User: The target is a BFN domain-containing protein from Planctomycetota: MPVKMQLTRVIISEINDQQAIYLKEVDGVRTFPILIGEFEANIINRRLLEEPPHRPLTHDLLRMVIHALGGEPLEVVVSEIKDHTYFAVLKLQQNDQLIDIDCRPSDAIALSAHYDPPLPIYVAEEVLDEVS

The starting binder is a nanobody: QVQLQESGGGLVQAGGSLRLSCAASGSDGIWFVMGWYRQAPGKLRELVAAITYLGDPGYADSVKGRFTISRDNAKNTVYLQMNSLKAEDTAVYYCNAQNFENRILQKYWGQGTQVTVSS

Backbone model:
């Protein structure tokens, strides 16, 4: 069963040029970091601080295109780790069809942060067992 | 080479207090999560408390309100203040710390320190 998680923090370190998000169990104590890119970190951080940019950036544009095409995002799942790479799935509905979109965790979580409330975030138990 | 050096364990009477320390060395990276696990004889190792680099703590239900985790990022050291100790807290306590090497999450463990709570 996938475990419901929440995005708690973004770290942007100038010391060693590492950016990460922290995911924490909603109904538990496990937390782990995922390294992400600088662009995604800044986008996620702006949303957490409620300081959106003047113009829609990539993930806001993505949200708008999904809506314009009749899609409804439902949730994000960090679904597996292969060779130290994390994989995620954006689950959405269009015309009563469920659609799974392969994506990076950073992009999926950035998109989640563009919703109020944010889209639910899940992590597969096998991923959580490996990283925590 | 990474080393986690634990200290502060020992024998204490029920109701007493101990403070565990763990210093991480041998890496230039950020210690994104540091924490404590424990293992009693015949039981599985369990998470006691963890704290992020940004100071966000988490506690197992069995220790909430009695234990406090903290860290000093300048010293790469995590602390566990254990108050109101009970016999059920008797275990070997292991320091755990996580960093990234070559963008791969690495988990390190200390050798363990014995905590014994007597009645």
């Amino acid at each position: 069963m996938p475990v419901k998680m929440q995005l708690t923090r973004v770290i942007i370190s100038e010391i060693n040029d590492q950016q990460a998000i922290y995911l924490k169990e909603v109904d538990g104590v496990r937390t782990f970091p995922i390294l992400i890119g600088e662009f995604e970190a800044n986008i996620i951080n702006r949303r957490l601080l409620e300081e959106p940019p003047h113009r829609p950036l990539t993930h806001d544009l993505l949200r708008m295109v999904i809506h314009a095409l009749g899609g409804e995002p439902l949730e994000v799942v960090v679904s597996e780790i292969k060779d130290h790479t994390y994989f995620a799935v954006l689950k959405l509905q269009q015309n009563d069809q469920l659609i799974d979109i392969d994506c990076r965790p950073s992009d999926a979580i950035a998109l989640s942060a563009h919703y109020d409330p944010p889209l639910p975030i899940y992590v597969a138990e096998e991923v959580l067992d490996e990283v925590s | 080479q990474v080393q986690l050096q634990e200290s502060g364990g020992g024998l204490v009477q029920a109701g007493g207090s101990l403070r565990l320390s763990c210093a991480a060395s041998g890496s230039d990276g950020i210690w994104f999560v540091m924490g404590w696990y424990r293992q009693a004889p015949g039981k599985l190792r369990e998470l006691v408390a963890a704290i992020t680099y940004l100071g966000d703590p988490g506690y197992a239900d069995s220790v909430k309100g009695r234990f406090t985790i903290s860290r000093d990022n300048a010293k790469n050291t995590v602390y566990l203040q254990m108050n109101s100790l009970k016999a059920e807290d008797t275990a070997v306590y292991y320091c755990n710390a996580q960093n990234f090497e070559n963008r791969i999450l690495q988990k390190y463990w200390g050798q363990g320190t014995q905590v014994t709570v007597s009645s």

Where do they meet?

Advisor: Mostly on the target's strands. Numbering each chain sequentially, binder Phe32 in CDR1 lies against target Ile11, Gln18, Ala20, Tyr22 and Pro33. CDR2 covers target Arg9, Ile11 and Tyr22, while CDR3 reaches target Pro33, Leu35, His84, Val131 and Ser132. All structures and binding changes here come from computational prediction, not measurement.

User: Will mutating binder Phe32 to Trp and Leu54 to Phe let it engage the target more strongly?

Advisor: No, less strongly, by prediction. Trp32 keeps the backbone hydrogen bond to target Tyr22 but loses target Gln18 and Ala20. Phe54, in CDR2, adds contact with Tyr22, while binder Tyr53 loses target Ile11. Two larger rings may crowd each other here, though neither can be blamed individually.

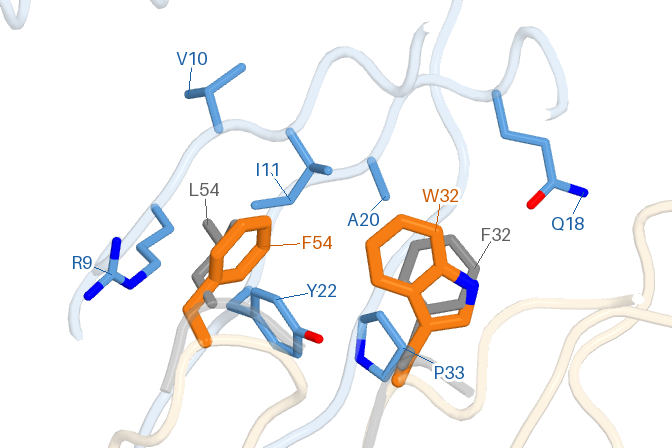
Phe32 to Trp and Leu54 to Phe near target Arg9, Ile11, Tyr22 and Pro33, with old side chains gray, new ones orange and target residues blue. The close-ups each come from a single predicted structure, whose polar contacts are dashed; the text goes by what most predictions agree on, which may be fewer bonds.

User: What's the binding verdict on Phe32 to Leu alone?

Advisor: Unfavorable: weaker predicted binding. Leu32 holds target Tyr22 and Pro33 but gives up Ile11, Gln18 and Ala20. Binder Val33 and Phe100 pick up contacts, yet leucine is probably too small to cover the patch the ring does.

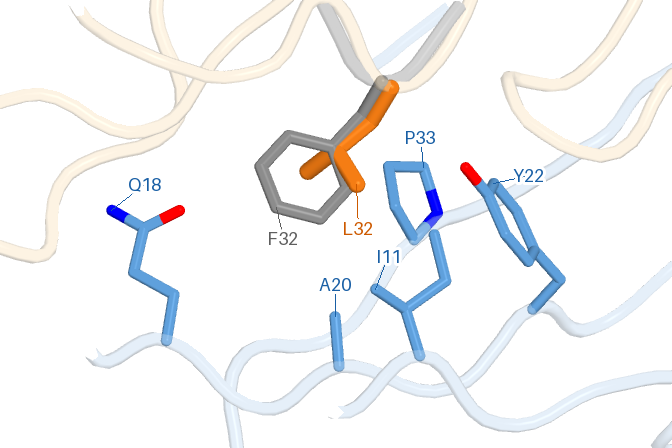
Phe32 to Leu among target Ile11, Gln18, Ala20, Tyr22 and Pro33.

User: What's your best estimate for Leu54 to Met with Asp56 to Leu: is binding strengthened, weakened or preserved?

Advisor: Greatly weakened, by this estimate, with no reliable placement of the binder. In the parent sequence, Leu54 rests on target Arg9 and Ile11, and Asp56 forms a salt bridge with Arg9. Leucine cannot pair with that charge, a plausible cause, although Met54 may contribute.

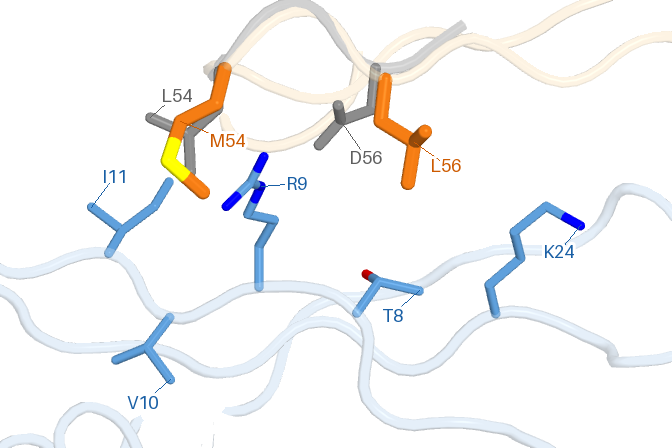
Leu54 to Met and Asp56 to Leu near target Arg9, Ile11 and Lys24.

User: How's binding affected by Phe32 to Met plus Leu54 to Tyr?

Advisor: Very negatively, in the prediction, and the docking becomes uncertain. Both original residues touch target Ile11. Methionine replaces a flat ring with a flexible chain, and tyrosine adds bulk and a hydroxyl, so either could unsettle that hydrophobic patch.

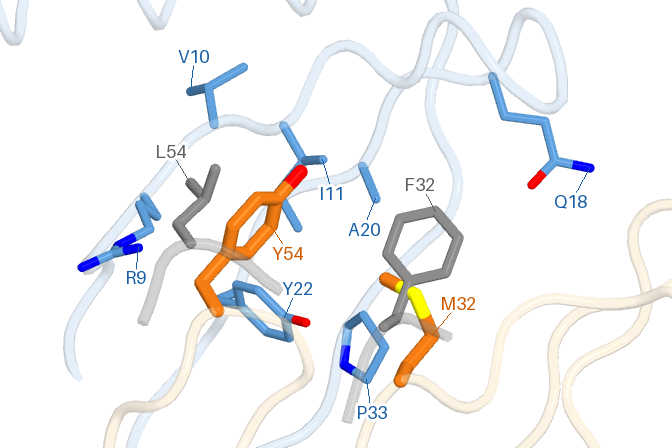
Phe32 to Met and Leu54 to Tyr around target Arg9, Ile11 and Tyr22.

User: Will Ile104 to Asp in CDR3 give a stronger hold?

Advisor: No, the predicted hold is weaker. Both side chains touch target His84, but a short, charged aspartate probably offers the histidine ring a poorer surface than isoleucine does.

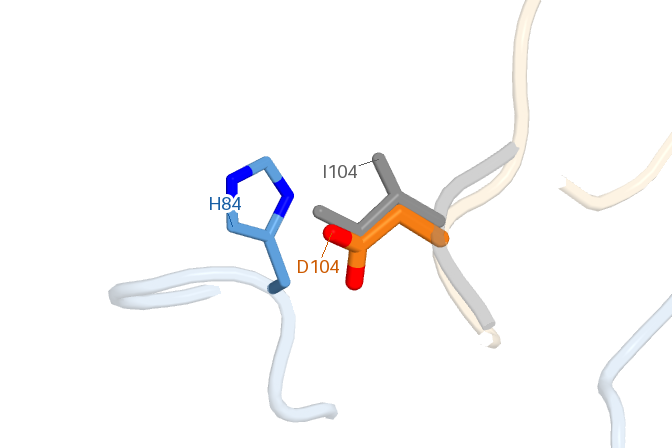
Ile104 to Asp beside target His84.

User: What's the verdict on Leu54 to Phe with Gln98 to Leu?

Advisor: Favorable: stronger predicted binding, so this design becomes the parent sequence. Phe54 keeps target Arg9 and Ile11 and adds Val10 and Tyr22, suggesting that a broad ring suits these strands. Leu98, in CDR3, only grazes target Pro33 and Val131, as glutamine did, though it better matches their nonpolar character. Elsewhere, binder Leu47 gains target Arg30, Ile30 leaves target Asn16, and Asp56 lies less closely against Arg9. The credit cannot be divided between the mutations.

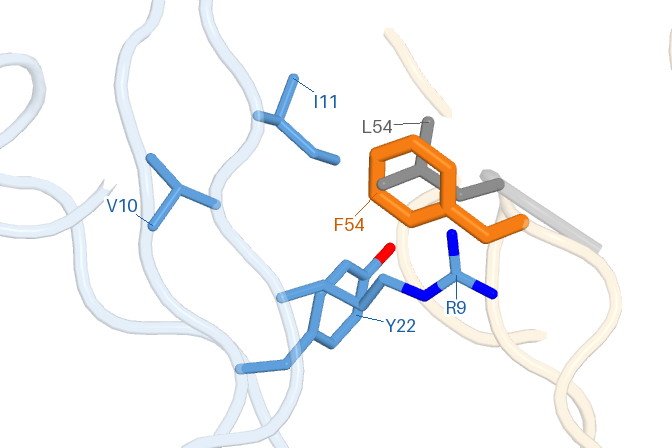
Leu54 to Phe against target Arg9, Val10, Ile11 and Tyr22.

User: Would you estimate that Ile30 to Val with Phe100 to Leu strengthens, weakens or preserves binding?

Advisor: Weakens it sharply, by this estimate, leaving no dependable binding geometry. In the parent sequence, CDR1's Ile30 touches target Ile11, and CDR3's Phe100 covers target Pro33 and Leu35. Both mutations shrink a hydrophobic side chain, which may leave too little contact surface.

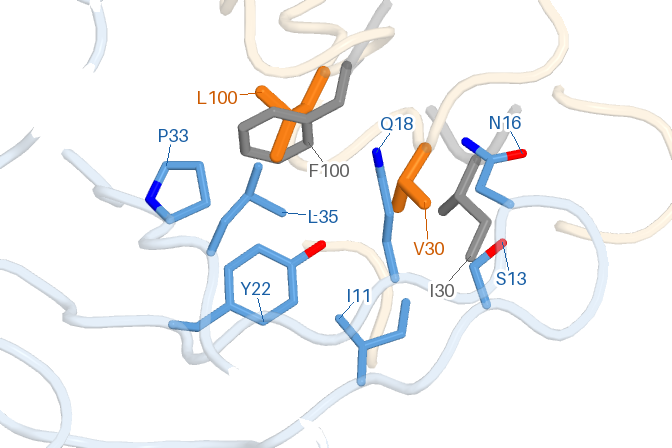
Phe100 to Leu and Ile30 to Val near target Ile11, Asn16, Pro33 and Leu35.

User: How does Ile104 to Lys affect binding?

Advisor: Negatively, according to the model. Lysine still meets target His84, but binder Val33 loses target Tyr22 and binder Leu105 loses target Pro33. Since both charges fare worse than isoleucine, this position seems to prefer a nonpolar side chain.

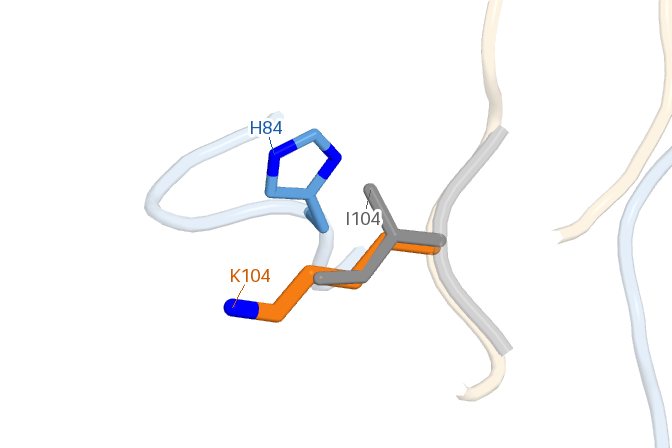
Ile104 to Lys beside target His84.

User: Will Gly29 to Arg and Thr52 to Val make the binder engage more strongly?

Advisor: No, far less strongly, as modelled. Arg29 in CDR1 merely brushes target Asn16, as glycine did, and now Gln18 too. Val52 in CDR2 keeps target Tyr22 and adds Thr31. These contacts don't explain the drop; losing glycine's flexibility or threonine's hydroxyl might.

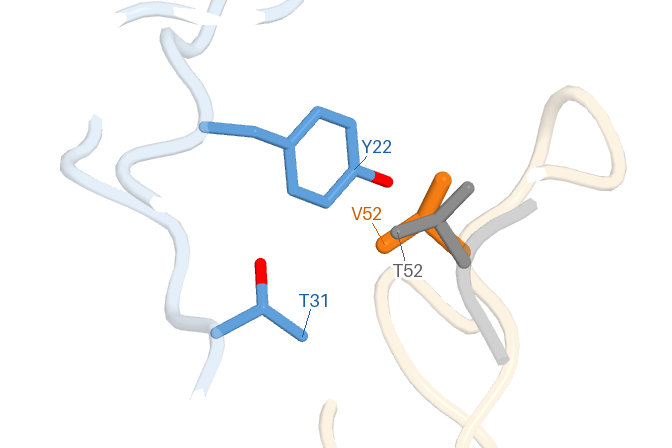
Thr52 to Val by target Tyr22 and Thr31.

User: What's the verdict on Gly58 to Pro?

Advisor: Very unfavorable: much weaker predicted binding, with no trustworthy arrangement of the complex. Gly58 hardly reaches target Val29, so the cause is probably structural. Proline restricts the backbone and removes its amide hydrogen, which could distort CDR2.

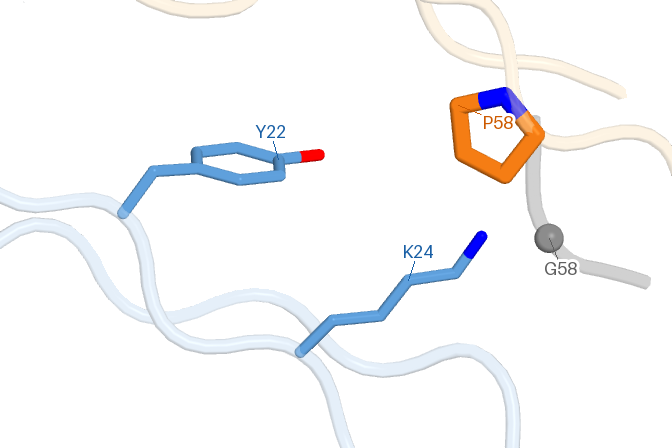
Gly58 to Pro near target Tyr22 and Lys24.

User: And your estimate for Gly58 to Pro combined with Phe100 to Tyr?

Advisor: It greatly weakens binding, by this estimate, and the placement is again unresolved. Tyrosine adds a hydroxyl to the ring that covers target Pro33 and Leu35. However, Pro58 alone already causes a large drop, so this says little about Tyr100.

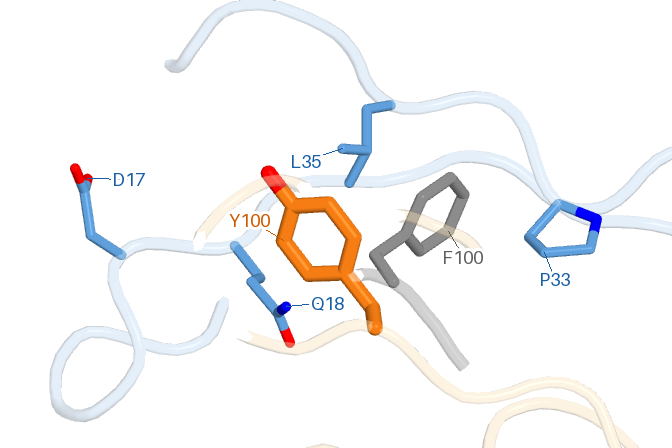
Phe100 to Tyr near target Gln18, Pro33 and Leu35, with the variant overlaid on the parent sequence's pose.

User: How's binding affected by Ala50 to Lys with Phe100 to Leu?

Advisor: Very negatively, as computed, and no convincing complex emerges. Ala50 in CDR2 has no lasting target contact, and a long, charged lysine may not fit there. Leu100 again removes the ring from target Pro33 and Leu35. Both designs containing it fall sharply, which is suggestive, but each carries a second mutation.

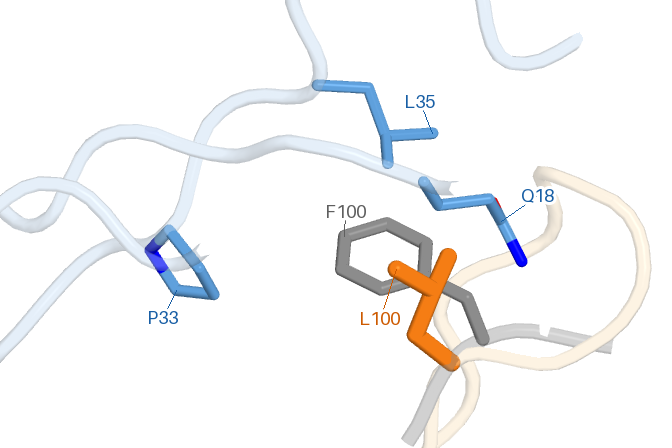
Phe100 to Leu near target Gln18, Pro33 and Leu35.

User: Will Asp28 to Asn and Lys107 to Tyr tighten the interaction?

Advisor: No, it is predicted to be far weaker, with the binder's position in doubt. Asp28 in CDR1 only skims target Asn16, whereas Lys107 in CDR3 hydrogen-bonds to the backbone of target Ser132. Losing lysine's reach and charge at the target chain's acidic end is a plausible cause, though it isn't tested separately.

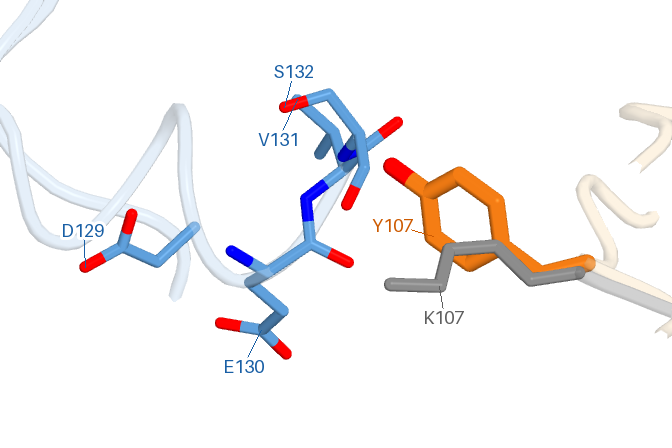
Lys107 to Tyr near target Asp129, Glu130, Val131 and Ser132, with the variant overlaid on the parent sequence's pose.

User: What's the verdict on Phe32 to Trp with Tyr59 to Asp?

Advisor: Favorable: stronger predicted binding, making this the new parent sequence. Trp32 trades target Gln18 for Ile15, keeping Ile11, Ala20, Pro33 and its contact and backbone bond with Tyr22. Binder Ile30, Tyr53 and Phe54 also gain Ile15, apparently forming a hydrophobic cluster around it. In exchange, Ile30 loses Ile11, Val33 loses Tyr22, and Tyr53 loses its backbone bond to Tyr22. Asp59 in CDR2, like the tyrosine, scarcely meets target Val29.

Trp32 and Phe54 together fare worse in the first design, which lacks Leu98 and Asp59. Their value therefore seems to depend on context, and tryptophan alone cannot take the credit.

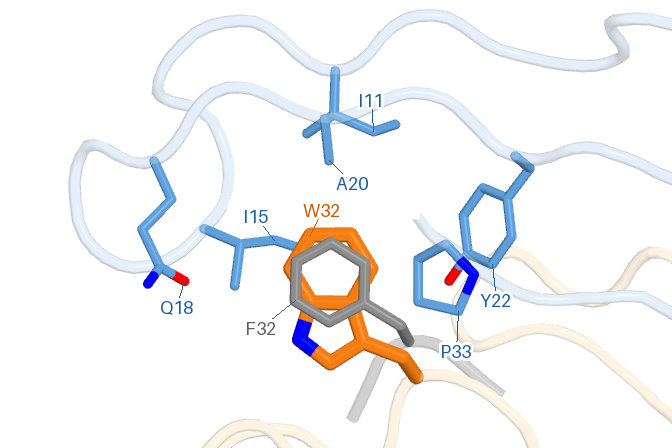
Phe32 to Trp among target Ile11, Ile15, Gln18, Ala20, Tyr22 and Pro33.

User: Does Gly55 to Asp strengthen, weaken or preserve binding, by your estimate?

Advisor: Strengthens, by this estimate, and it is carried forward. Neither residue at this CDR2 position touches the target consistently, so contacts don't explain the gain. Aspartate might steady the turn or add longer-range attraction to target Arg9.

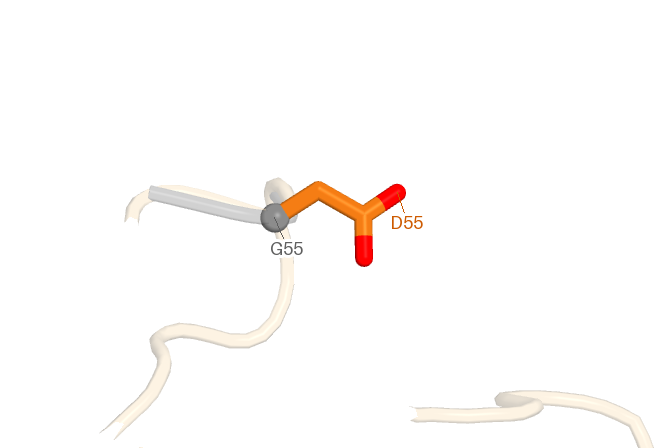
Gly55 to Asp, with no target residue close enough to draw.

User: Which design comes out best overall?

Advisor: That last one, with Trp32, Phe54, Asp55, Asp59 and Leu98. Its interface is modelled with confidence, and its predicted binding is far stronger than the starting nanobody's. Its sequence is: QVQLQESGGGLVQAGGSLRLSCAASGSDGIWWVMGWYRQAPGKLRELVAAITYFDDPGDADSVKGRFTISRDNAKNTVYLQMNSLKAEDTAVYYCNALNFENRILQKYWGQGTQVTVSS

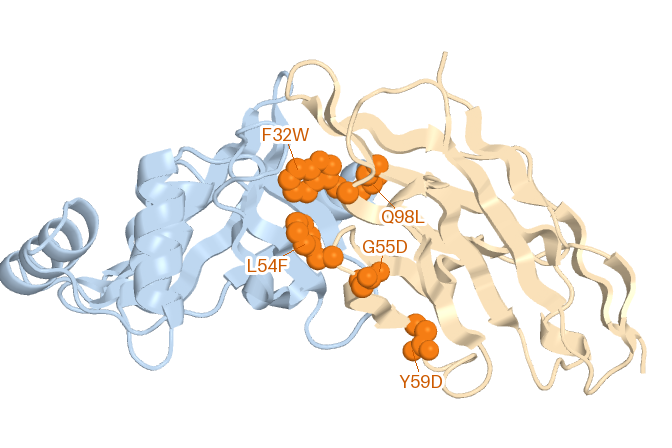
The final complex, with the target pale blue, the binder pale orange and side chains that differ from the start as orange spheres.

User: So what does this target want from a binder?

Advisor: The predictions favor broad hydrophobic coverage of target Ile11, Ile15, Ala20, Tyr22 and Pro33. That means an aromatic at binder position 32, and in the best design Trp32 is joined by Phe54, Tyr53 and Ile30. In CDR3 they favor keeping Phe100 over target Pro33 and Leu35, Leu105 against Pro33 and Val131, and nonpolar Ile104 against His84.

At the edges, the best design pairs Asp56 with target Arg9, while Lys107 hydrogen-bonds to the backbone of target Asp129 and Ser132, and framework Tyr37 to that of Ser132. Asp55 helps in the predictions without direct contact; Asp59 and Leu98 are supported only in combination.

Single mutations argue against leucine at 32, either charge at 104 and proline at 58. Paired mutations, less conclusively, warn against shrinking Phe100, replacing Asp56 or Lys107, and putting long, positive side chains at 29 or 50.